# Interface substitutions in a nanobody against an imelysin-like domain

## Target and site

The target was an imelysin-like domain-containing protein from Pinguiochrysidaceae, and the sequence used may be one domain of it.

Target sequence: MAAVPAMLALGQAKPANALSSSDENRLRTGYKNLNYLLENWDKETTKCNAAGGCVRTPDNIRYYLGMRSTTDPLFQVEKLFIKAGADIDGEDGERFEDALNEWNRHVEQANIMAYTSSWGEANPGGGQDRINQFATKAFNEVQLARDALGTMVDVLNVSL

The binder was a nanobody of 120 residues, numbered here sequentially along the chain.

Starting nanobody sequence: QVQLQESGGGLVQPGGSLRLSCAASGLIGRVIFSSWYRQAPGKERELVATTNLELGFTQYADSVKGRFTISRDNAKNTVSLQMNSLKPEDTAVYYCNLHFLRGGDFPPYWGQGTQVTVSS

Predicted complex (target, then binder):
């Protein structure tokens, strides 16, 4: 086999993406953390006192979705994806764009549903069935958001 | 900043009706919960009605069910409370409360209140 095709492939190898190593690490950390959240959902979305009294808290889900502080792994990750995806063509470009839209939609819905699940603890008229219903809906939205993130990082060739 | 202004309060006879309205102005995020609270003299503030149209969630205090109806006009950023079959025990200051989605957070805002008096 001639080495020339390998050199041309290296000279023509796609830039992996427009991301820095730091950005790639943020995405890996964010994806790993979303999986941890999903695997530990009740623990991470519930605050219990020593007497075993428990209430839902949406604060931790906001961290996992990049919504609590500027140091969250996924803080403003939409801006990063818009920039990284700008030059992706063809089927990969469509796949990336669809996943970005799904990410944005499911992250927003997860946040709203998690907030709604915590509403009844402090506000009259909340019921346990409503709290549990919206906590379950928030879990499902986080799953879909995690899947969309996985698709985007796959298209960007970010190893998880 | 968001400002809320209630209107529609007043004096009404028992059995009468009033319609309260709450208009939101200023920088407005997407409203997640629209609520009415009331506070009678010497009592704690209590929830009267709340709604979230996106999630199909509406709830009323037991004391007003079947008599009061909350509604929301997203295009005008207004929330209303139709109060029918009013009773003297409905006498209170009524407050609008909105929770907005802004930047992933849900800040609450309160109006200054409108007086409802039900008296012969």
């Amino acid at each position: 086999m001639a080495a020339v095709p390998a050199m041309l492939a290296l000279g023509q190898a796609k830039p992996a993406n427009a991301l820095s190593s730091s950005d790639e690490n943020r995405l890996r950390t964010g994806y790993k953390n979303l999986n941890y959240l999903l695997e530990n959902w009740d623990k991470e979305t519930t605050k219990c006192n020593a007497a075993g009294g428990c209430v839902r808290t949406p604060d931790n889900i906001r961290y996992y979705l990049g919504m609590r502080s500027t140091t969250d792994p996924l803080f403003q990750v939409e801006k990063l994806f818009i920039k990284a995806g700008a030059d992706i063509d063809g089927e990969d470009g469509e796949r990336f764009e669809d996943a970005l839209n799904e990410w944005n939609r499911h992250v927003e819905q997860a946040n709203i549903m998690a907030y709604t699940s915590s509403w009844g603890e402090a506000n009259p008229g909340g019921g346990q069935d409503r709290i549990n219903q919206f906590a379950t809906k928030a879990f499902n939205e986080v799953q879909l958001a995690r899947d969309a993130l996985g698709t985007m990082v796959d298209v960007l060739n970010v190893s998880l | 900043q968001v400002q809320l202004q209630e209107s529609g309060g007043g004096l009404v006879q028992p059995g009468g009706s009033l319609r309260l309205s709450c208009a939101a102005s200023g920088l407005i995020g997407r409203v997640i919960f629209s609520s009415w609270y009331r506070q009678a003299p010497g009592k704690e503030r209590e929830l009267v009605a709340t709604t979230n149209l996106e999630l199909g969630f509406t709830q009323y205090a037991d004391s007003v069910k079947g008599r009061f109806t909350i509604s929301r006009d997203n295009a005008k950023n207004t929330v209303s409370l139709q109060m029918n079959s009013l009773k003297p025990e409905d006498t209170a200051v009524y407050y609008c409360n909105l929770h907005f989605l802004r930047g992933g957070d849900f800040p609450p805002y309160w109006g200054q209140g409108t007086q409802v008096t039900v008296s012969s």

All structures and effects below were computed, the effects by comparing how a predictive model rated each interface; nothing was measured, and whether any design binds is unknown.

The site lay mainly on target helices. Its centre was largely nonpolar, with I112, M113, Y115, T116, W119 and F134, and charged or polar residues surrounded it, including R62, E108, N111 and R130.

In the starting model, all three binder loops took part. In CDR1, R30 formed a salt bridge with target E108, I32 packed against I112, and F33 lay against Y115, T116 and W119. In CDR2, L55 contacted M113, T116 and F134, while F57 contacted R130 and Q59 contacted G125. In CDR3, H99 hydrogen-bonded to Y115, L101 packed against E108 and I112, and F106 covered N111, I112 and Y115. The backbone of G104 hydrogen-bonded to R62 and N111. Framework residue L47 touched P124.

Each round below was built on the parent, meaning the best design up to that point.

## 1. Round 1: L55R and G104Y

Round 1 combined L55R in CDR2 with G104Y in CDR3. The predicted effect was strongly negative, and the parent was kept. L55 had packed against target M113, T116 and F134, and the backbone of G104 had bonded to R62 and N111. The variant was not placed reliably, so its new contacts are unknown. A likely factor was the charge that R55 would bring to a mostly nonpolar patch, though the pair was not separated.

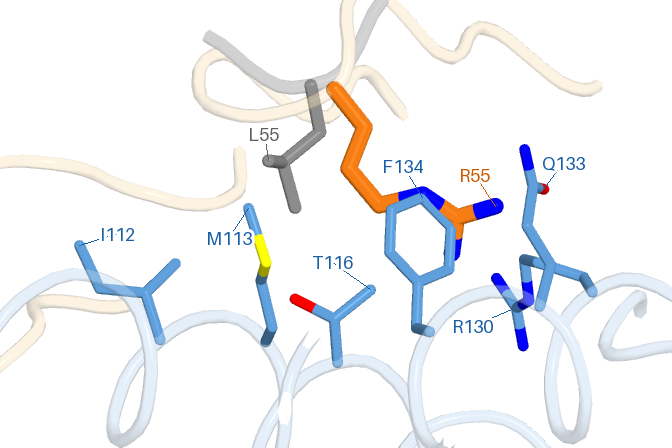
Close-up of L55R laid onto the earlier design's pose, with the old side chain gray, the new one orange and target residues I112, M113, T116, R130, Q133 and F134 blue. Only one of the repeated predictions is pictured each time, with dashes for its possible hydrogen bonds; the text follows the consensus of the predictions, so the two can differ.

## 2. Round 2: F57I and G104Y

Here F57I, in CDR2, was paired with G104Y. The predicted effect was negative, and neither substitution was carried forward. F57 had packed against target R130, and the G104 backbone had held R62 and N111. Isoleucine is smaller than phenylalanine and lacks its ring, which may have weakened the contact with R130. Without a dependable model of the variant, that remains a guess.

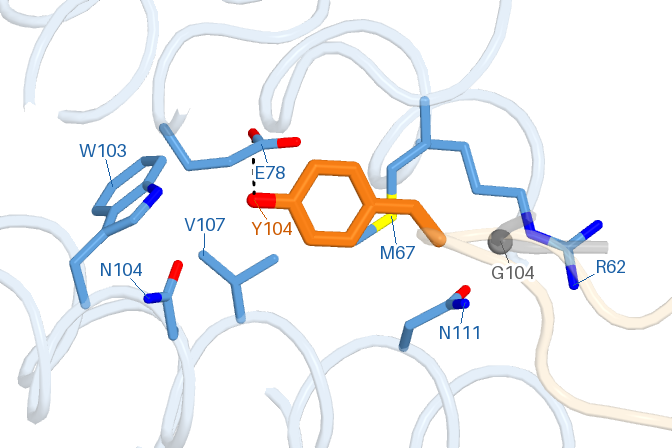
Close-up of G104Y with target residues R62, M67, E78, W103, N104, V107 and N111.

## 3. Round 3: F33I and E54W

The substitutions were F33I in CDR1 and E54W in CDR2. Their joint predicted effect was negative, so the parent stood. F33 had covered target Y115, T116 and W119, whereas E54 had made only marginal contact with I112. E54W exchanged a small acidic side chain for a large aromatic one, which may have been hard to accommodate. The variant's position was too uncertain to show which change mattered.

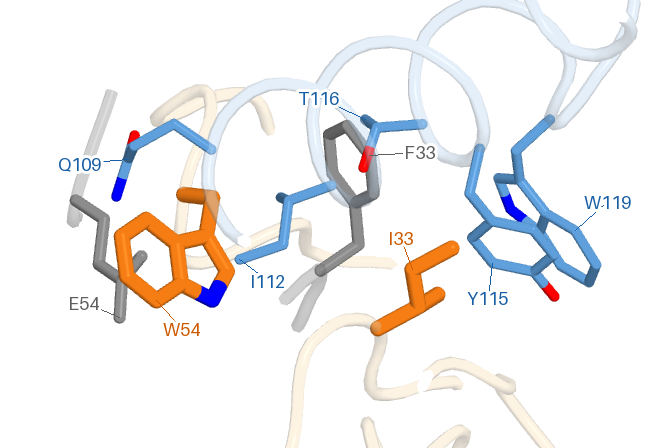
Close-up of F33I and E54W with target residues Q109, I112, Y115, T116 and W119.

## 4. Round 4: F33E, Q59W and G104Y

Three substitutions were made together: F33E in CDR1, Q59W in CDR2 and G104Y in CDR3. The predicted effect was negative, and the parent was retained. Before the change, F33 had packed against target Y115, T116 and W119, Q59 against G125, and the G104 backbone had bonded to R62 and N111. A negative charge at position 33 probably suited that aromatic surroundings poorly. No reliable variant model was available to test this, or to divide the effect among the three.

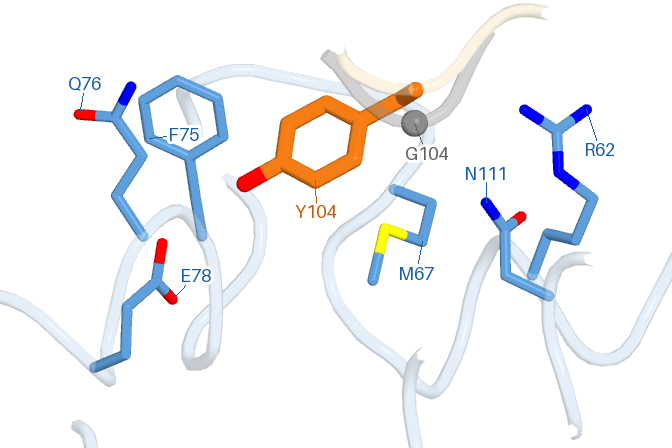
Close-up of G104Y with target residues R62, M67, F75, Q76, E78 and N111.

## 5. Round 5: L55M and F106R

L55M in CDR2 was joined with F106R in CDR3. The prediction was again a negative effect, and the parent did not change. L55 had touched target M113, T116 and F134, while F106 had lain against N111, I112 and Y115. Methionine keeps position 55 nonpolar, so the loss of the aromatic side chain at 106 in favour of a charged one may have been the costlier change. The contacts of the variant could not be resolved to confirm it.

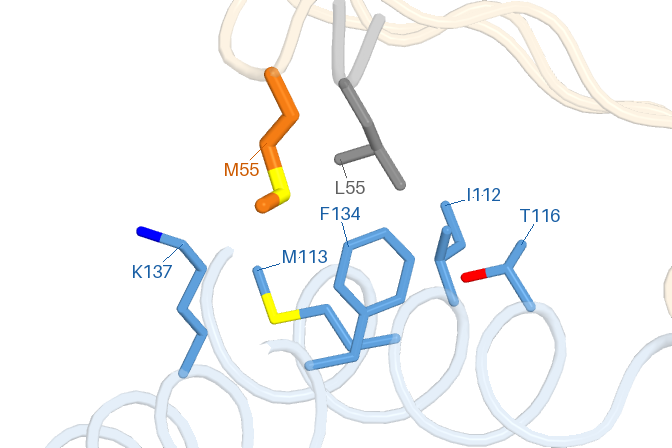
Close-up of L55M with target residues I112, M113, T116, F134 and K137.

## 6. Round 6: F33W, F57W and G104D

This round placed tryptophan at two positions, F33W and F57W, and added G104D. The predicted effect was strongly negative, leaving the parent in place. F33 had packed against target Y115, T116 and W119, F57 against R130, and the G104 backbone had bonded to R62 and N111. The extra bulk of two tryptophans may have been difficult to fit. With no trustworthy placement of the variant, the three contributions stayed unresolved.

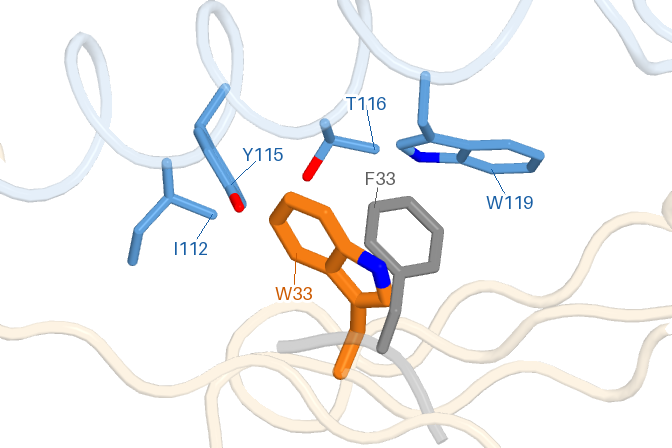
Close-up of F33W with target residues I112, Y115, T116 and W119.

## 7. Round 7: L55V and P107V

Round 7 tested L55V in CDR2 with P107V in CDR3. The predicted effect was positive, and the double variant became the new parent. V55 kept the packing against target M113 and F134 but gave up T116, which F57 now touched instead. Position 107 had no steady target contact before or after. The smaller, still nonpolar V55 may have let neighbouring F57 settle nearer the centre, but any contribution from V107 could not be excluded.

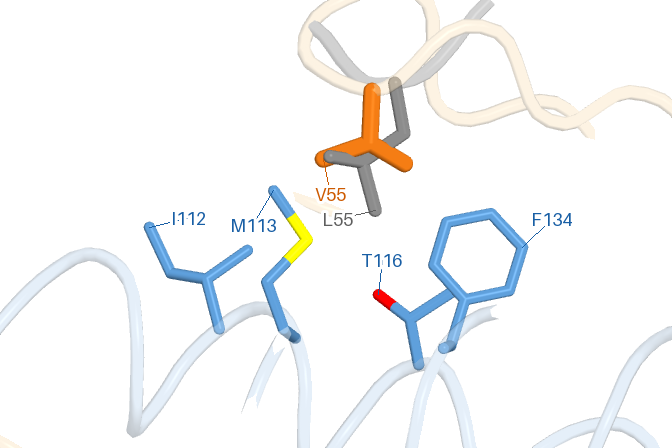
Close-up of L55V with target residues I112, M113, T116 and F134.

## 8. Round 8: G104Y and P108E

G104Y returned, this time alongside P108E, also in CDR3. The predicted effect was positive, and both substitutions entered the parent. The backbone at 104 still bonded to target R62 and N111, and the new tyrosine side chain added packing against M67. Elsewhere, L47 gained W119 and N52 gained a hydrogen bond to T116, while F57 lost T116. The added side chain at 104 offers a plausible reason for the gain. Binder E108 made no steady target contact, so its role was unclear.

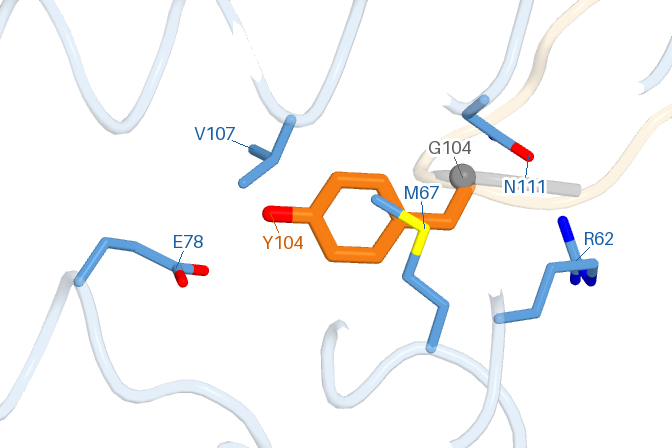
Close-up of G104Y with target residues R62, M67, E78, V107 and N111.

## 9. Round 9: V55R and F57Y

Both substitutions, V55R and F57Y, fell in CDR2. The predicted effect was strongly negative, and the parent was unchanged. R55 kept M113 but lost F134, and Y57 kept target R130 and F134 but lost W119. The packing of L47 on W119 and the N52 hydrogen bond to T116 also disappeared. As in round 1, a charged side chain at 55 probably fitted the nonpolar surroundings badly, although F57Y may have contributed.

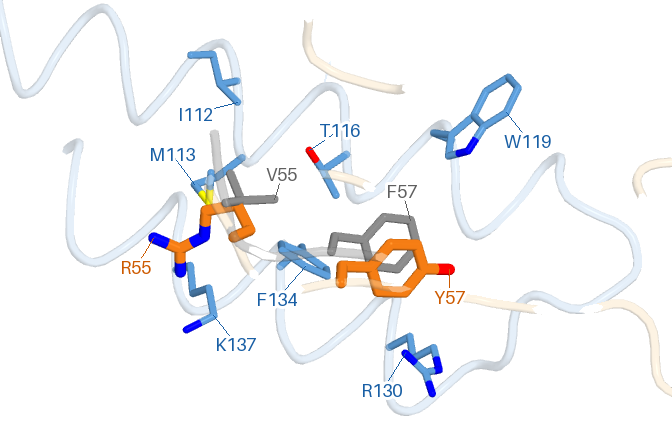
Close-up of V55R and F57Y with target residues I112, M113, T116, W119, R130, F134 and K137.

## 10. Round 10: F33G and V55P

F33G removed the side chain at 33, and V55P altered CDR2. A negative effect was predicted, and the parent was kept. G33 retained only a marginal contact with target W119, where F33 had covered Y115, T116 and W119. P55 held F134 but not M113. The binder's pose also shifted: I32 gained Y115, while L47 and T50 lost W119 and N52 lost T116. The missing side chain at 33 likely cost nonpolar contact, but the shift blurred the two contributions.

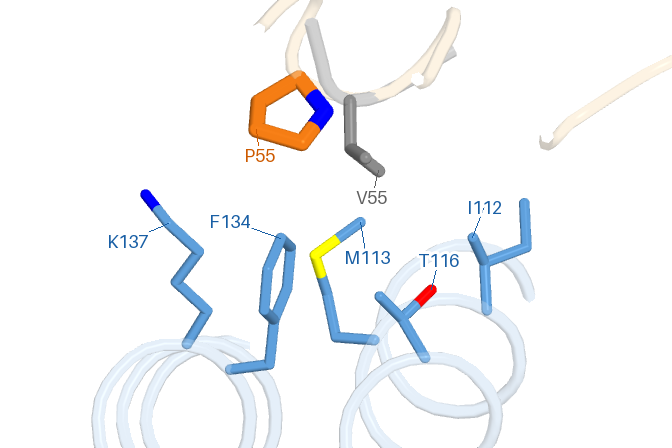
Close-up of V55P with target residues I112, M113, T116, F134 and K137.

## 11. Round 11: F33Y and Y104F

These two substitutions, F33Y and Y104F, differed from the parent only by hydroxyl groups. The predicted effect was negative, and neither was adopted. Y33 still packed against target Y115, T116 and W119, and F104 preserved both the backbone bonds to R62 and N111 and the packing on M67. The one recorded loss was the contact of L47 with W119. The direct contacts therefore did not explain the result well.

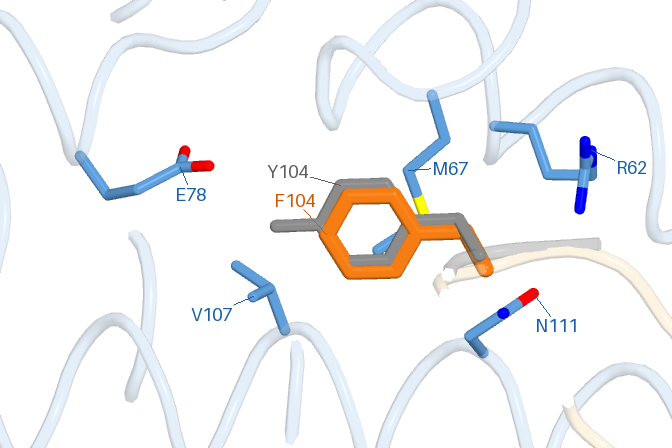
Close-up of Y104F with target residues R62, M67, E78, V107 and N111.

## 12. Round 12: F33I, N52F and F57I

F33I in CDR1 was combined with N52F and F57I in CDR2. The predicted effect was positive, and all three substitutions passed into the parent. I33 kept target Y115, T116 and W119. F52 exchanged the hydrogen bond of N52 to T116 for packing against T116, W119, R130 and F134. I57 narrowed to R130 alone, and L47 lost N123. The broad nonpolar contact of F52 probably outweighed the losses, but the trio was not separated.

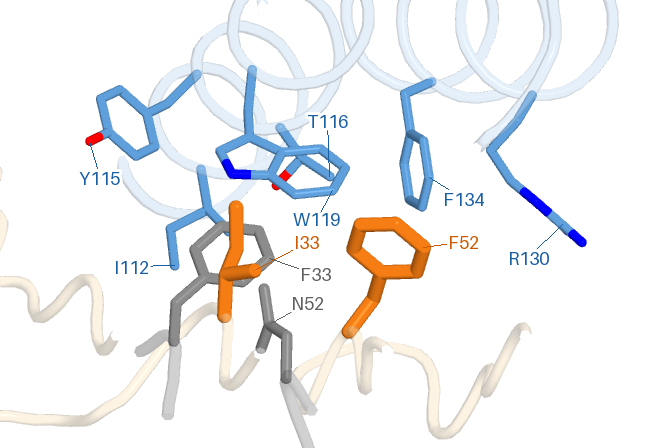
Close-up of F33I and N52F with target residues I112, Y115, T116, W119, R130 and F134.

## 13. Round 13: R30K and F100V

R30K in CDR1 was tested with F100V in CDR3. The predicted effect was essentially neutral, and the parent was retained. K30 preserved the salt bridge with target E108, as expected when one positive charge replaces another. Position 100 had no steady target contact with either residue. The contact between F52 and R130 was lost, without a clear change in the prediction.

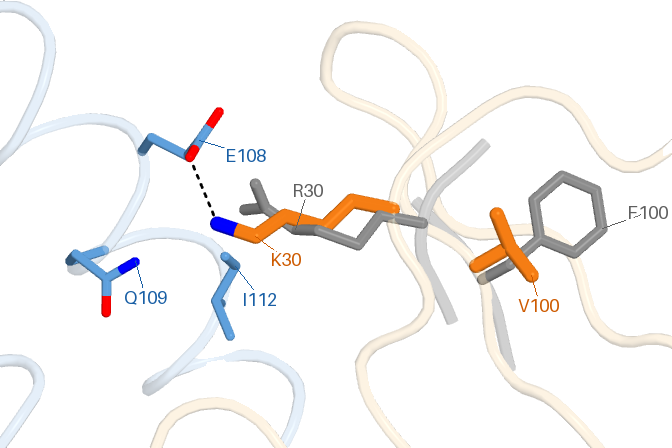
Close-up of R30K and F100V with target residues E108, Q109 and I112.

## 14. Round 14: I32L and F52I

The round joined I32L in CDR1 with F52I in CDR2. Its predicted effect was strongly negative, so the parent remained. L32 still packed against target I112. I52 held T116 and W119 but lost R130 and F134, consistent with a smaller side chain that lacks a ring. I33 also lost T116, and hydrogen bonds from Y37 to N123 and from Q59 to R130 vanished. New contacts of L47 with N123 and P124, and of I57 with F134, did not compensate in the prediction.

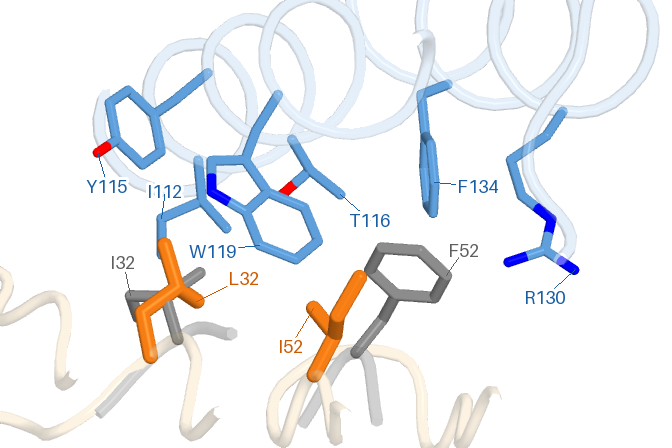
Close-up of F52I and I32L with target residues I112, Y115, T116, W119, R130 and F134.

## 15. Round 15: I33Y and D105Y

I33Y and D105Y placed tyrosines in CDR1 and CDR3. The predicted effect was negative, and the parent was kept. Y33 maintained the contacts with target Y115, T116 and W119. D105 had formed a salt bridge with R62, which uncharged Y105 could not replace, and this was a likely cost. H99 also lost its hydrogen bond and packing to W119, and the Y104 backbone lost N111. Q59 gained W119.

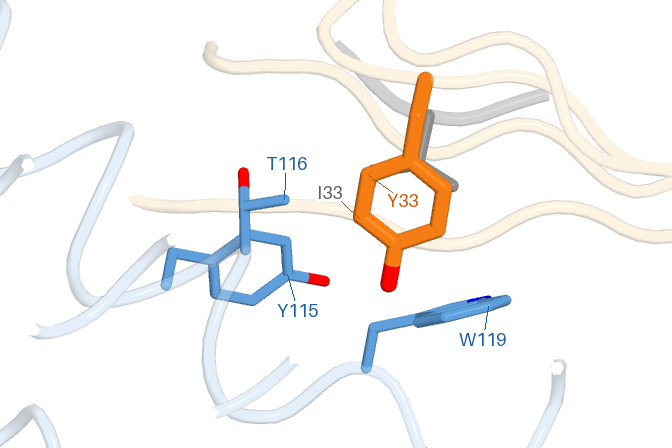
Close-up of I33Y with target residues Y115, T116 and W119.

## 16. Round 16: T50K and L101F

T50K in CDR2 was paired with L101F in CDR3. The predicted effect was negative, and neither substitution was kept. The K50 side chain hydrogen-bonded to the backbone of target W119, where T50 had packed, and F101 added E108 to the existing contact with I112. I32 gained Y115 and L47 gained N123. Against this, I33 lost Y115, Y37 lost its bond to N123, and H99 lost its bond to W119. These losses may reflect the larger side chains disturbing their neighbours.

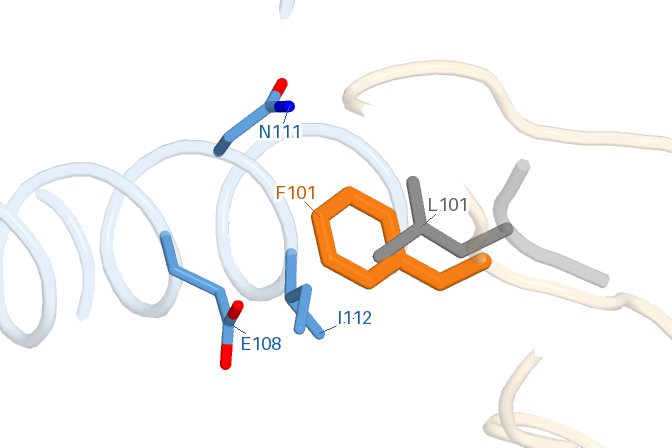
Close-up of L101F with target residues E108, N111 and I112.

## Final design

The best design was the parent established in round 12, carrying F33I, N52F, L55V, F57I, G104Y, P107V and P108E. Its predicted effect relative to the starting nanobody was strongly positive, with a confidently modelled interface.

Final nanobody sequence: QVQLQESGGGLVQPGGSLRLSCAASGLIGRVIISSWYRQAPGKERELVATTFLEVGITQYADSVKGRFTISRDNAKNTVSLQMNSLKPEDTAVYYCNLHFLRGYDFVEYWGQGTQVTVSS

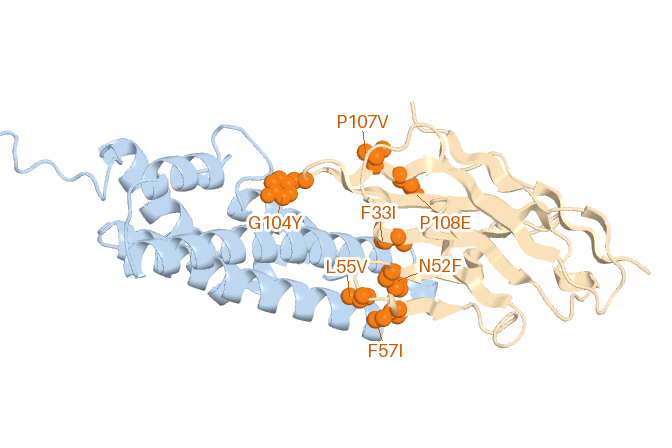
The whole final complex, with the target pale blue, the binder pale orange and the side chains that differ from the start shown as orange spheres.

## What this target wants from a binder

The predictions favored a nonpolar CDR1 and CDR2 surface over the target's central patch. At position 33, phenylalanine and later isoleucine served in successive parents. Glutamate, glycine, tryptophan and tyrosine appeared only in unsuccessful combinations, and tyrosine kept its contacts there, so contact alone did not settle the choice. At position 52, phenylalanine reached T116, W119, R130 and F134, and the smaller isoleucine lost part of that reach.

Position 55 favored a compact nonpolar side chain, with valine in the final design. Arginine there accompanied strongly negative effects in two different pairings, making it the clearest choice to avoid, though it was never tested alone. Isoleucine at 57 belonged to one unsuccessful and one successful combination, so its value appeared to depend on its partners or background.

Around this centre, charge and polarity had specific uses. A positive residue at 30 paired with target E108, and lysine seemed able to stand in for arginine. An acidic residue at 105 paired with R62, and its loss coincided with a negative effect. At 104, the backbone bonded to R62 and N111 while tyrosine added contact with M67. That tyrosine failed in three early combinations before succeeding in a later one, so it should be judged in context.

In CDR3, nonpolar residues at 101 and 106 covered the region around I112; phenylalanine at 101 and arginine at 106 came only in unfavorable pairs. V107 and E108 of the binder came with improvements but touched nothing steadily, so their value is unproven. Overall, the predictions advised against putting charge into the central nonpolar patch, or giving up the salt bridges at its edge.